# A nanobody against a Solanum pentatricopeptide repeat protein

The target is a pentatricopeptide repeat-containing protein from Solanum, possibly just one domain of it.

Target sequence: MEVESLKLFEQFQEIGLKPDKLTFPIVLKICGHCLMIGTGGSLHLMAVKSGFSSDLHVNNTLLRMYARFGLIRFARQLFDEMLERDIVSWSSMMAAYVHWSDT

Starting nanobody: QVQLVESGGGLVQPGGSLRLSCAASGFTFSNYILSWVRQAPGEGFEWVSSILTDGSTEDGDSAKGRFTTSRDDAKNTLYLQMSNLQPEDTGVYYCATLGLGGSDEASGSWGQGTQVTVSS

This is the structural model for those sequences.
Amino acid sequence: MEVESLKLFEQFQEIGLKPDKLTFPIVLKICGHCLMIGTGGSLHLMAVKSGFSSDLHVNNTLLRMYARFGLIRFARQLFDEMLERDIVSWSSMMAAYVHWSDT
Amino acid sequence: QVQLVESGGGLVQPGGSLRLSCAASGFTFSNYILSWVRQAPGEGFEWVSSILTDGSTEDGDSAKGRFTTSRDDAKNTLYLQMSNLQPEDTGVYYCATLGLGGSDEASGSWGQGTQVTVSS
Repeated sequence: MEVESLKLFEQFQEIGLKPDKLTFPIVLKICGHCLMIGTGGSLHLMAVKSGFSSDLHVNNTLLRMYARFGLIRFARQLFDEMLERDIVSWSSMMAAYVHWSDT
Repeated sequence: QVQLVESGGGLVQPGGSLRLSCAASGFTFSNYILSWVRQAPGEGFEWVSSILTDGSTEDGDSAKGRFTTSRDDAKNTLYLQMSNLQPEDTGVYYCATLGLGGSDEASGSWGQGTQVTVSS
């Protein structure tokens, strides 16, 4: 499953297609799952530049991606900067802290 | 009127060093994560680094071990100290606010960039 997702993602990048509102969560999830930190950060930039930084689903996926990278303080500050948060935003941060333990 | 103005770019030989600055105005600088972003001609944007409000940094793959990001909240200025520069580091370097609140005027703001050229 993960091997095929990576192959499709690489093909997507090679043809230069720009992710849209529905595609960003998929590619960000792949980056988080595969620990592709640099690629994930660059996709975050692309989402902002493309005008998707106000999309709550995209933003929650970014939070989870950064949390899976172990970048918990970064994820927390991004969470604190959000203008809108839902139950997924809050539960994503709580789950991240439980998983990575601050102590 | 959020403003981010990068400076300090230039021509440097491989192995050289540069220090970039980003002067910010029009928002509460100390409340934001700041980021450095670069773009080579004809390529996509690459995340270089981000610096949190507490001064800790997160680096992209290209920056690890070579670049140091810092901030001076009293001067509303972000810095990038680059060392051991190589030709693949050539590009336009941008300062940006990369928050998750897209309706905030400060979030998602970019400067005009400063050119860094690494060539023998």

The site is mostly helical. One stretch of the target supplies His44, Leu45, Val48 and Lys49, and another supplies Arg73, Phe74, Gln77, Leu78 and Glu81, with loop residues such as Ser53 and Leu83 nearby.

All structures and binding changes here come from computer prediction, not measurement. Each mutant is compared with the parent, the best design so far, and mutated residues are always the nanobody's. Numbering is sequential along each chain and follows no antibody scheme.

## The CDR loops across the site

Are Ile33 to Thr and Leu52 to Tyr, together, harmful or helpful to the complex?

Result: Very harmful, by prediction, so the parent stays. Ile33 in CDR1 lies against the target's Phe74, Gln77, Leu78 and Glu81, while Leu52 in CDR2 touches Arg73, Phe74 and Gln77. The mutant has no reliable modelled position on the target, and this pair cannot show which mutation is responsible.

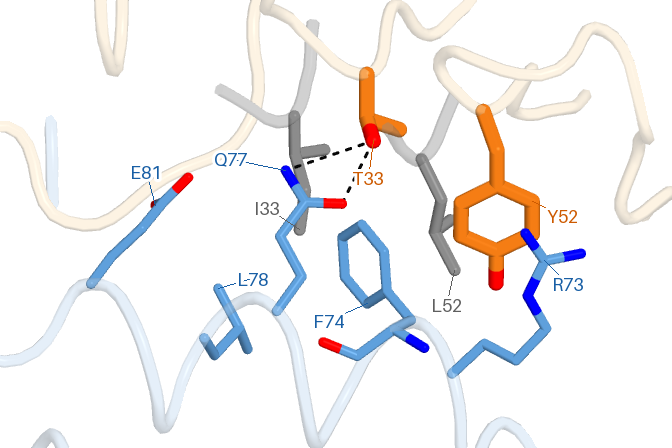
Ile33 to Thr and Leu52 to Tyr near the target's Arg73, Phe74 and Glu81, with old side chains gray, new ones orange and target residues blue. In every panel, a dashed line is a polar contact in that particular model; the text goes by what most predictions agree on, which may be fewer bonds.

Is the Leu100 to His mutant a stronger or weaker binder than the parent?

Result: Predicted stronger, and it becomes the parent. In CDR3, leucine packs against the target's Asn59, Leu62, Leu63, Leu78 and Met82. Histidine keeps Met82 and hydrogen-bonds to the target's His44, Asn59 and the backbones of Ser53 and Leu83. A polar ring may suit this mixed surface better than a purely hydrophobic side chain.

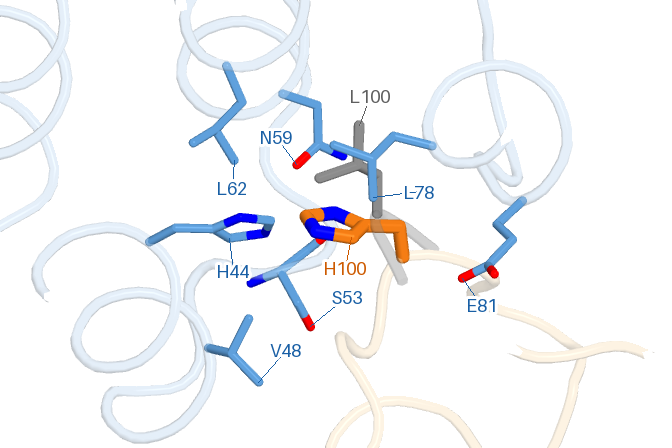
Leu100 to His among the target's His44, Ser53, Asn59 and Glu81.

## CDR2 and CDR1, from Arg73 to Glu81

Would you keep or drop Leu52 to Tyr on its own?

Result: Drop it; predicted binding suffers badly. Leucine rests on the target's Arg73 and Phe74, whereas tyrosine yields no dependable complex. The ring may be too bulky, and this mutation could account for the earlier pair's result without Thr33.

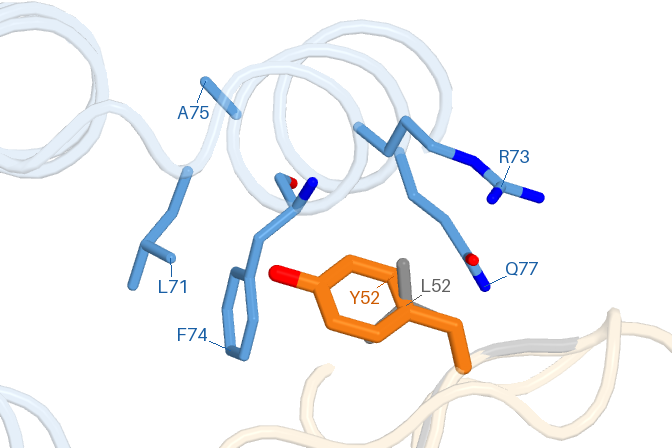
Leu52 to Tyr, laid onto the earlier design's pose, near the target's Leu71, Arg73, Phe74 and Gln77.

Does Leu52 to Asp harm or help the complex?

Result: It does great harm in the prediction and is discarded. Aspartate might in principle pair with the target's Arg73, but no convincing arrangement emerges. A charge is probably a poor substitute for leucine's hydrophobic contact with Phe74.

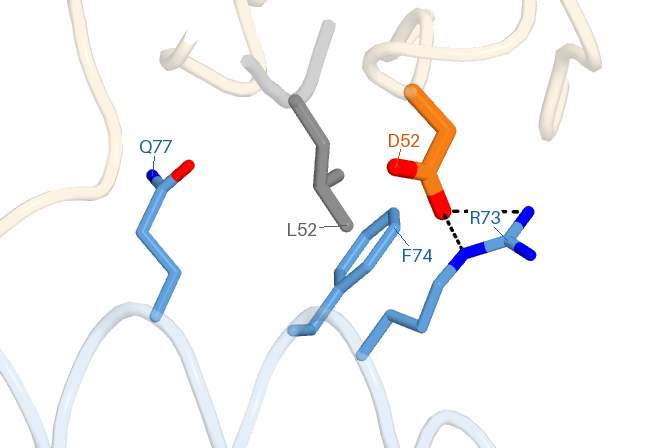
Leu52 to Asp beside the target's Arg73, Phe74 and Gln77.

Does Leu52 to Phe make a stronger or weaker binder?

Result: Far weaker, as computed, so leucine stays. Its contacts with the target's Arg73 and Phe74 again give way to an uncertain complex. Since phenylalanine is also hydrophobic, the three substitutions suggest that shape matters here as well as chemistry.

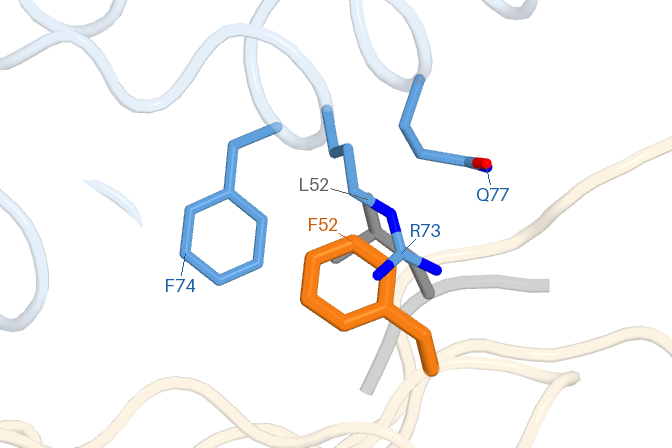
Leu52 to Phe beside the target's Arg73, Phe74 and Gln77.

Would you keep or drop Ser50 to Ile together with Asp54 to Trp?

Result: Drop them; expected binding falls steeply. In CDR2, Ser50 touches the target's Phe74 and Asp54 forms a salt bridge with Arg73. The mutant adds bulk at both places, removes the charge and cannot be docked with confidence. Either mutation could be responsible.

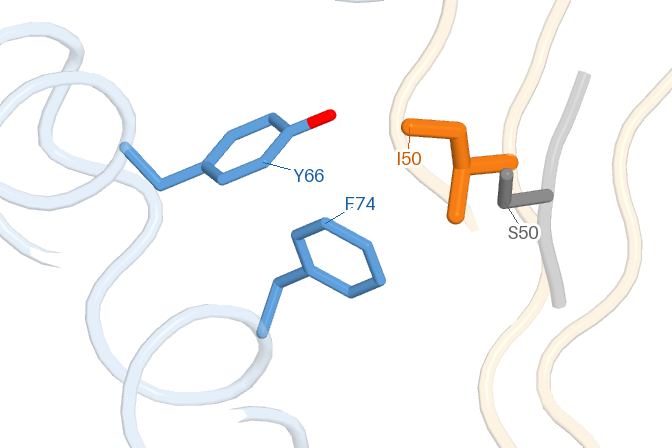
Ser50 to Ile near the target's Tyr66 and Phe74.

Is Tyr32 to Arg harmful or helpful?

Result: Helpful, by prediction, and this is the new parent. The CDR1 tyrosine only grazes the target's Gln77 and Glu81. Arginine forms a salt bridge with Glu81, so charge complementarity is a likely explanation.

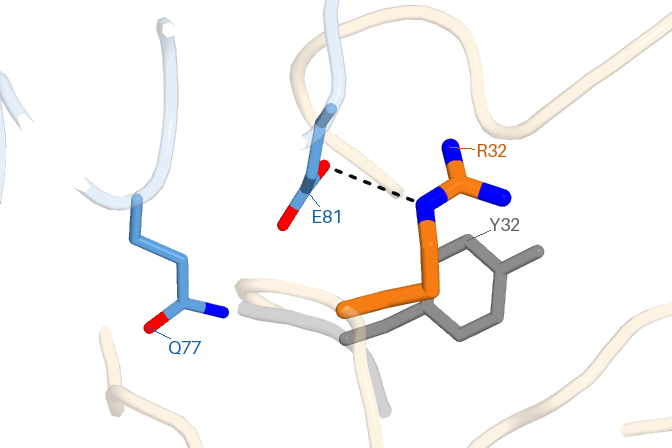
Tyr32 to Arg near the target's Gln77 and Glu81.

Is the mutant with only Ser50 to Ile stronger or weaker than the parent?

Result: Predicted to be much weaker, and it is set aside. Serine fits against the target's Phe74, but isoleucine leaves the nanobody's placement unresolved, perhaps through crowding. This mutation is damaging even without Trp54, whose own effect remains unknown.

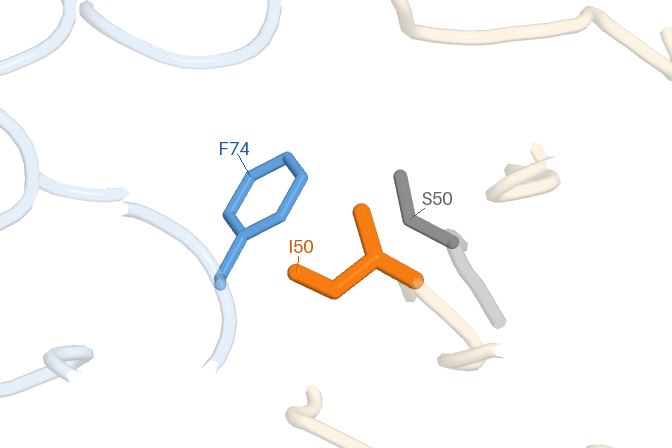
Ser50 to Ile beside the target's Phe74.

## CDR3 and the neighbouring CDR2 strand

Would you keep or drop Ala96 to Met?

Result: Drop it; modelled binding suffers greatly. Alanine, at the base of CDR3, just brushes the target's Leu45. Methionine reaches Leu45, Val48 and Lys49, but the nanobody's Trp110 loses its hold on Leu45. The longer side chain may displace a useful neighbour.

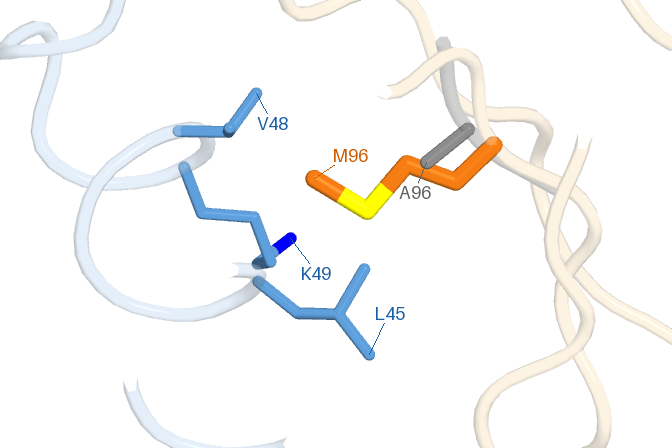
Ala96 to Met against the target's Leu45, Val48 and Lys49.

Is Ala106 to Pro harmful or helpful?

Result: Neither; it is predicted to be roughly neutral, and the parent stays. This CDR3 alanine has no consistent target contact, and proline merely skims Ser54. The nanobody's Ser56 gains a hydrogen bond to the target's Arg73, without evident benefit.

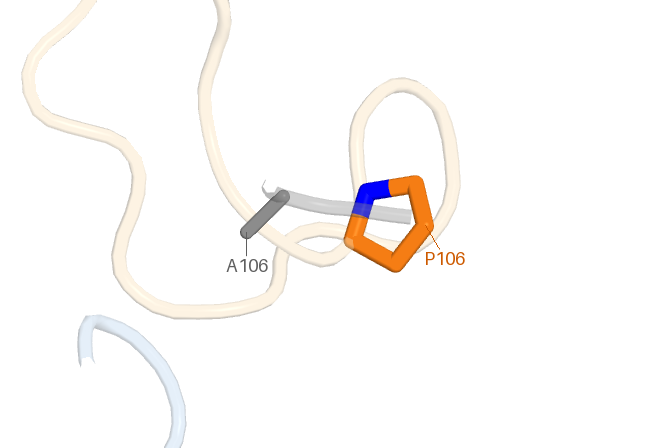
Ala106 to Pro, with the old binder laid onto the new pose and no target residue close enough to draw.

Is the His100 to Val mutant a stronger or weaker binder?

Result: Far weaker in the prediction, so histidine stays. In the current parent, its modelled contacts have shifted to the target's Ser54 and Leu83. Valine instead packs on Asn59, Leu78 and Met82, much as leucine did. Both aliphatic residues trail histidine, suggesting a preference for its polar ring, though its exact partners are uncertain.

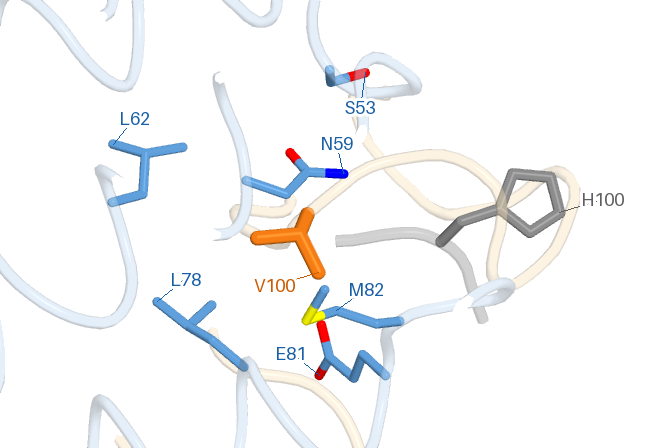
His100 to Val, with the old binder laid onto the new pose, near the target's Asn59, Leu78 and Met82.

Would you keep or drop Gly99 to Arg?

Result: Either way; predicted binding hardly shifts, and the parent is retained. Glycine lightly touches the target's Ser53, Leu78 and Glu81. Arginine hydrogen-bonds to the Glu81 backbone and packs on Glu81 and Met82, but the nanobody's Arg32 loses its salt bridge. Gain and loss may cancel.

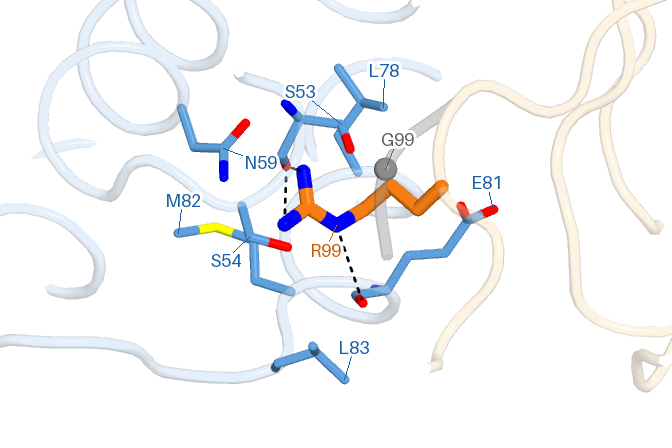
Gly99 to Arg near the target's Ser53, Glu81 and Met82.

Does Ala96 to Gly harm or help the complex?

Result: The predicted harm is large, so alanine remains. The light touch on the target's Leu45 disappears, and the nanobody's Trp47 loses packing against Gly38 and Ser42, although His100 gains contact with the target's His44. With methionine also disfavoured, alanine seems to fill a tight space, and may steady the loop's base.

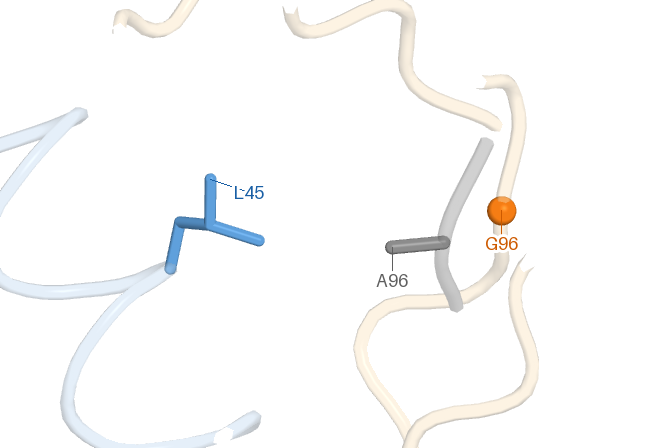
Ala96 to Gly beside the target's Leu45.

Do Gly99 to Pro and Asp104 to Arg together make a stronger or weaker binder?

Result: Much weaker, as modelled, and neither is kept. Proline trades glycine's faint contacts for packing on the target's Val48, while position 104 has no stable target contact before or after. The contacts do not explain the loss; either a stiffened loop or the reversed charge could contribute.

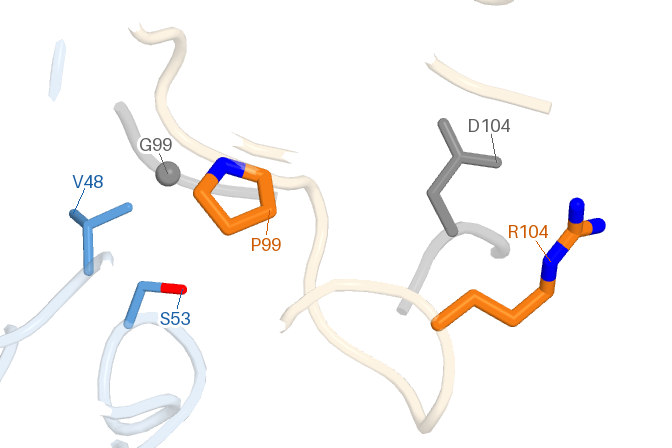
Gly99 to Pro and Asp104 to Arg, with the old binder laid onto the new pose, and the target's Val48 and Ser53.

Would you keep or drop Ser50 to Val?

Result: Drop it; predicted binding falls sharply. Serine's contact with the target's Phe74 is replaced by no trustworthy complex. Valine, like isoleucine, branches near the backbone and lacks a hydroxyl, and either feature may matter in this CDR2 position.

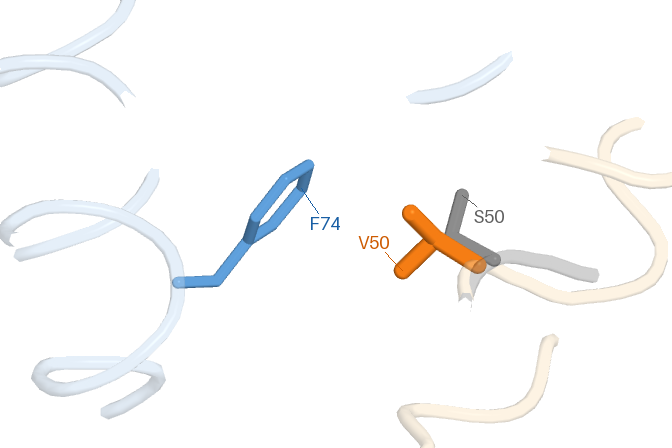
Ser50 to Val beside the target's Phe74.

Are Leu98 to Tyr and Gly99 to Ser, together, harmful or helpful?

Result: Helpful, by prediction, and both are carried forward. Tyrosine keeps leucine's contacts with the target's His44, Leu45 and Phe74 and adds Leu78. Serine hydrogen-bonds to Glu81, which glycine only grazed, while the nanobody's Arg32 gives up its salt bridge. Fuller packing and the new bond may both contribute, but neither mutation is tested alone.

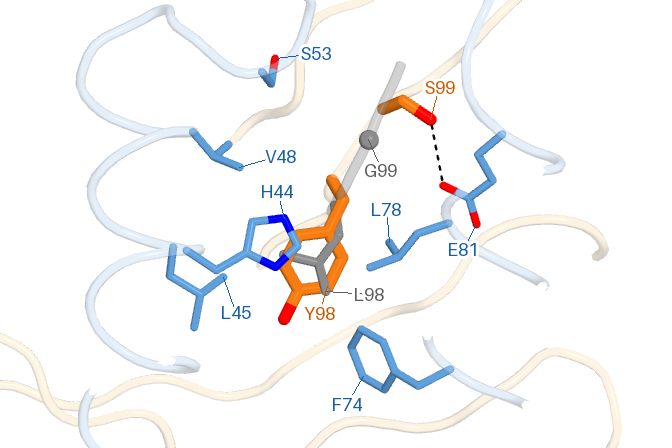
Leu98 to Tyr and Gly99 to Ser among the target's His44, Leu45, Phe74, Leu78 and Glu81.

## The whole interface

The best design carries Tyr32 to Arg, Leu98 to Tyr, Gly99 to Ser and Leu100 to His. Its modelled interface is confident, and it is predicted to bind far better than the start.

Final nanobody: QVQLVESGGGLVQPGGSLRLSCAASGFTFSNRILSWVRQAPGEGFEWVSSILTDGSTEDGDSAKGRFTTSRDDAKNTLYLQMSNLQPEDTGVYYCATYSHGGSDEASGSWGQGTQVTVSS

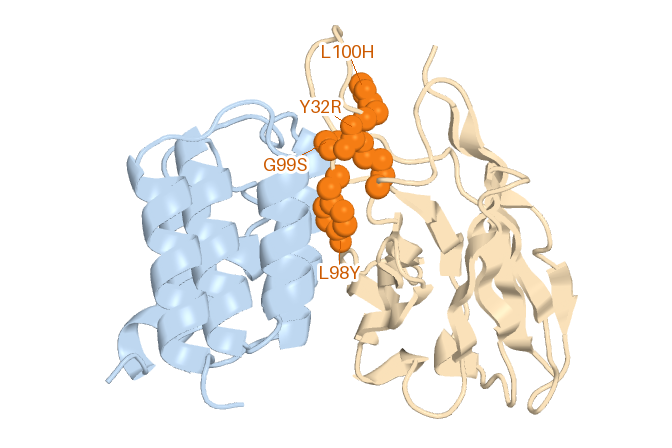
The final complex, with the target pale blue, the nanobody pale orange and the side chains that differ from the start as orange spheres.

The predictions favour hydrophobic cover for the target's Leu45, Phe74 and Leu78. The nanobody's framework residues Val37, Trp47 and Trp110 surround Leu45, Ile33 and Leu52 meet Phe74, and Tyr98 spans both sides.

Polar partners complete the modelled interface: the nanobody's Asp54 and Ser56 for the target's Arg73, Thr53 for Gln77, and Ser99 for Glu81. Arginine is favoured over tyrosine at 32, though it ends up only packing on Glu81. Histidine is favoured at 100, though it has no clear target contact in the final model.

The predictions also favour keeping Ser50 and Ala96 small and Leu52 aliphatic. They argue against branched hydrophobic residues at 50, aromatic rings or aspartate at 52, methionine or glycine at 96, and leucine or valine at 100.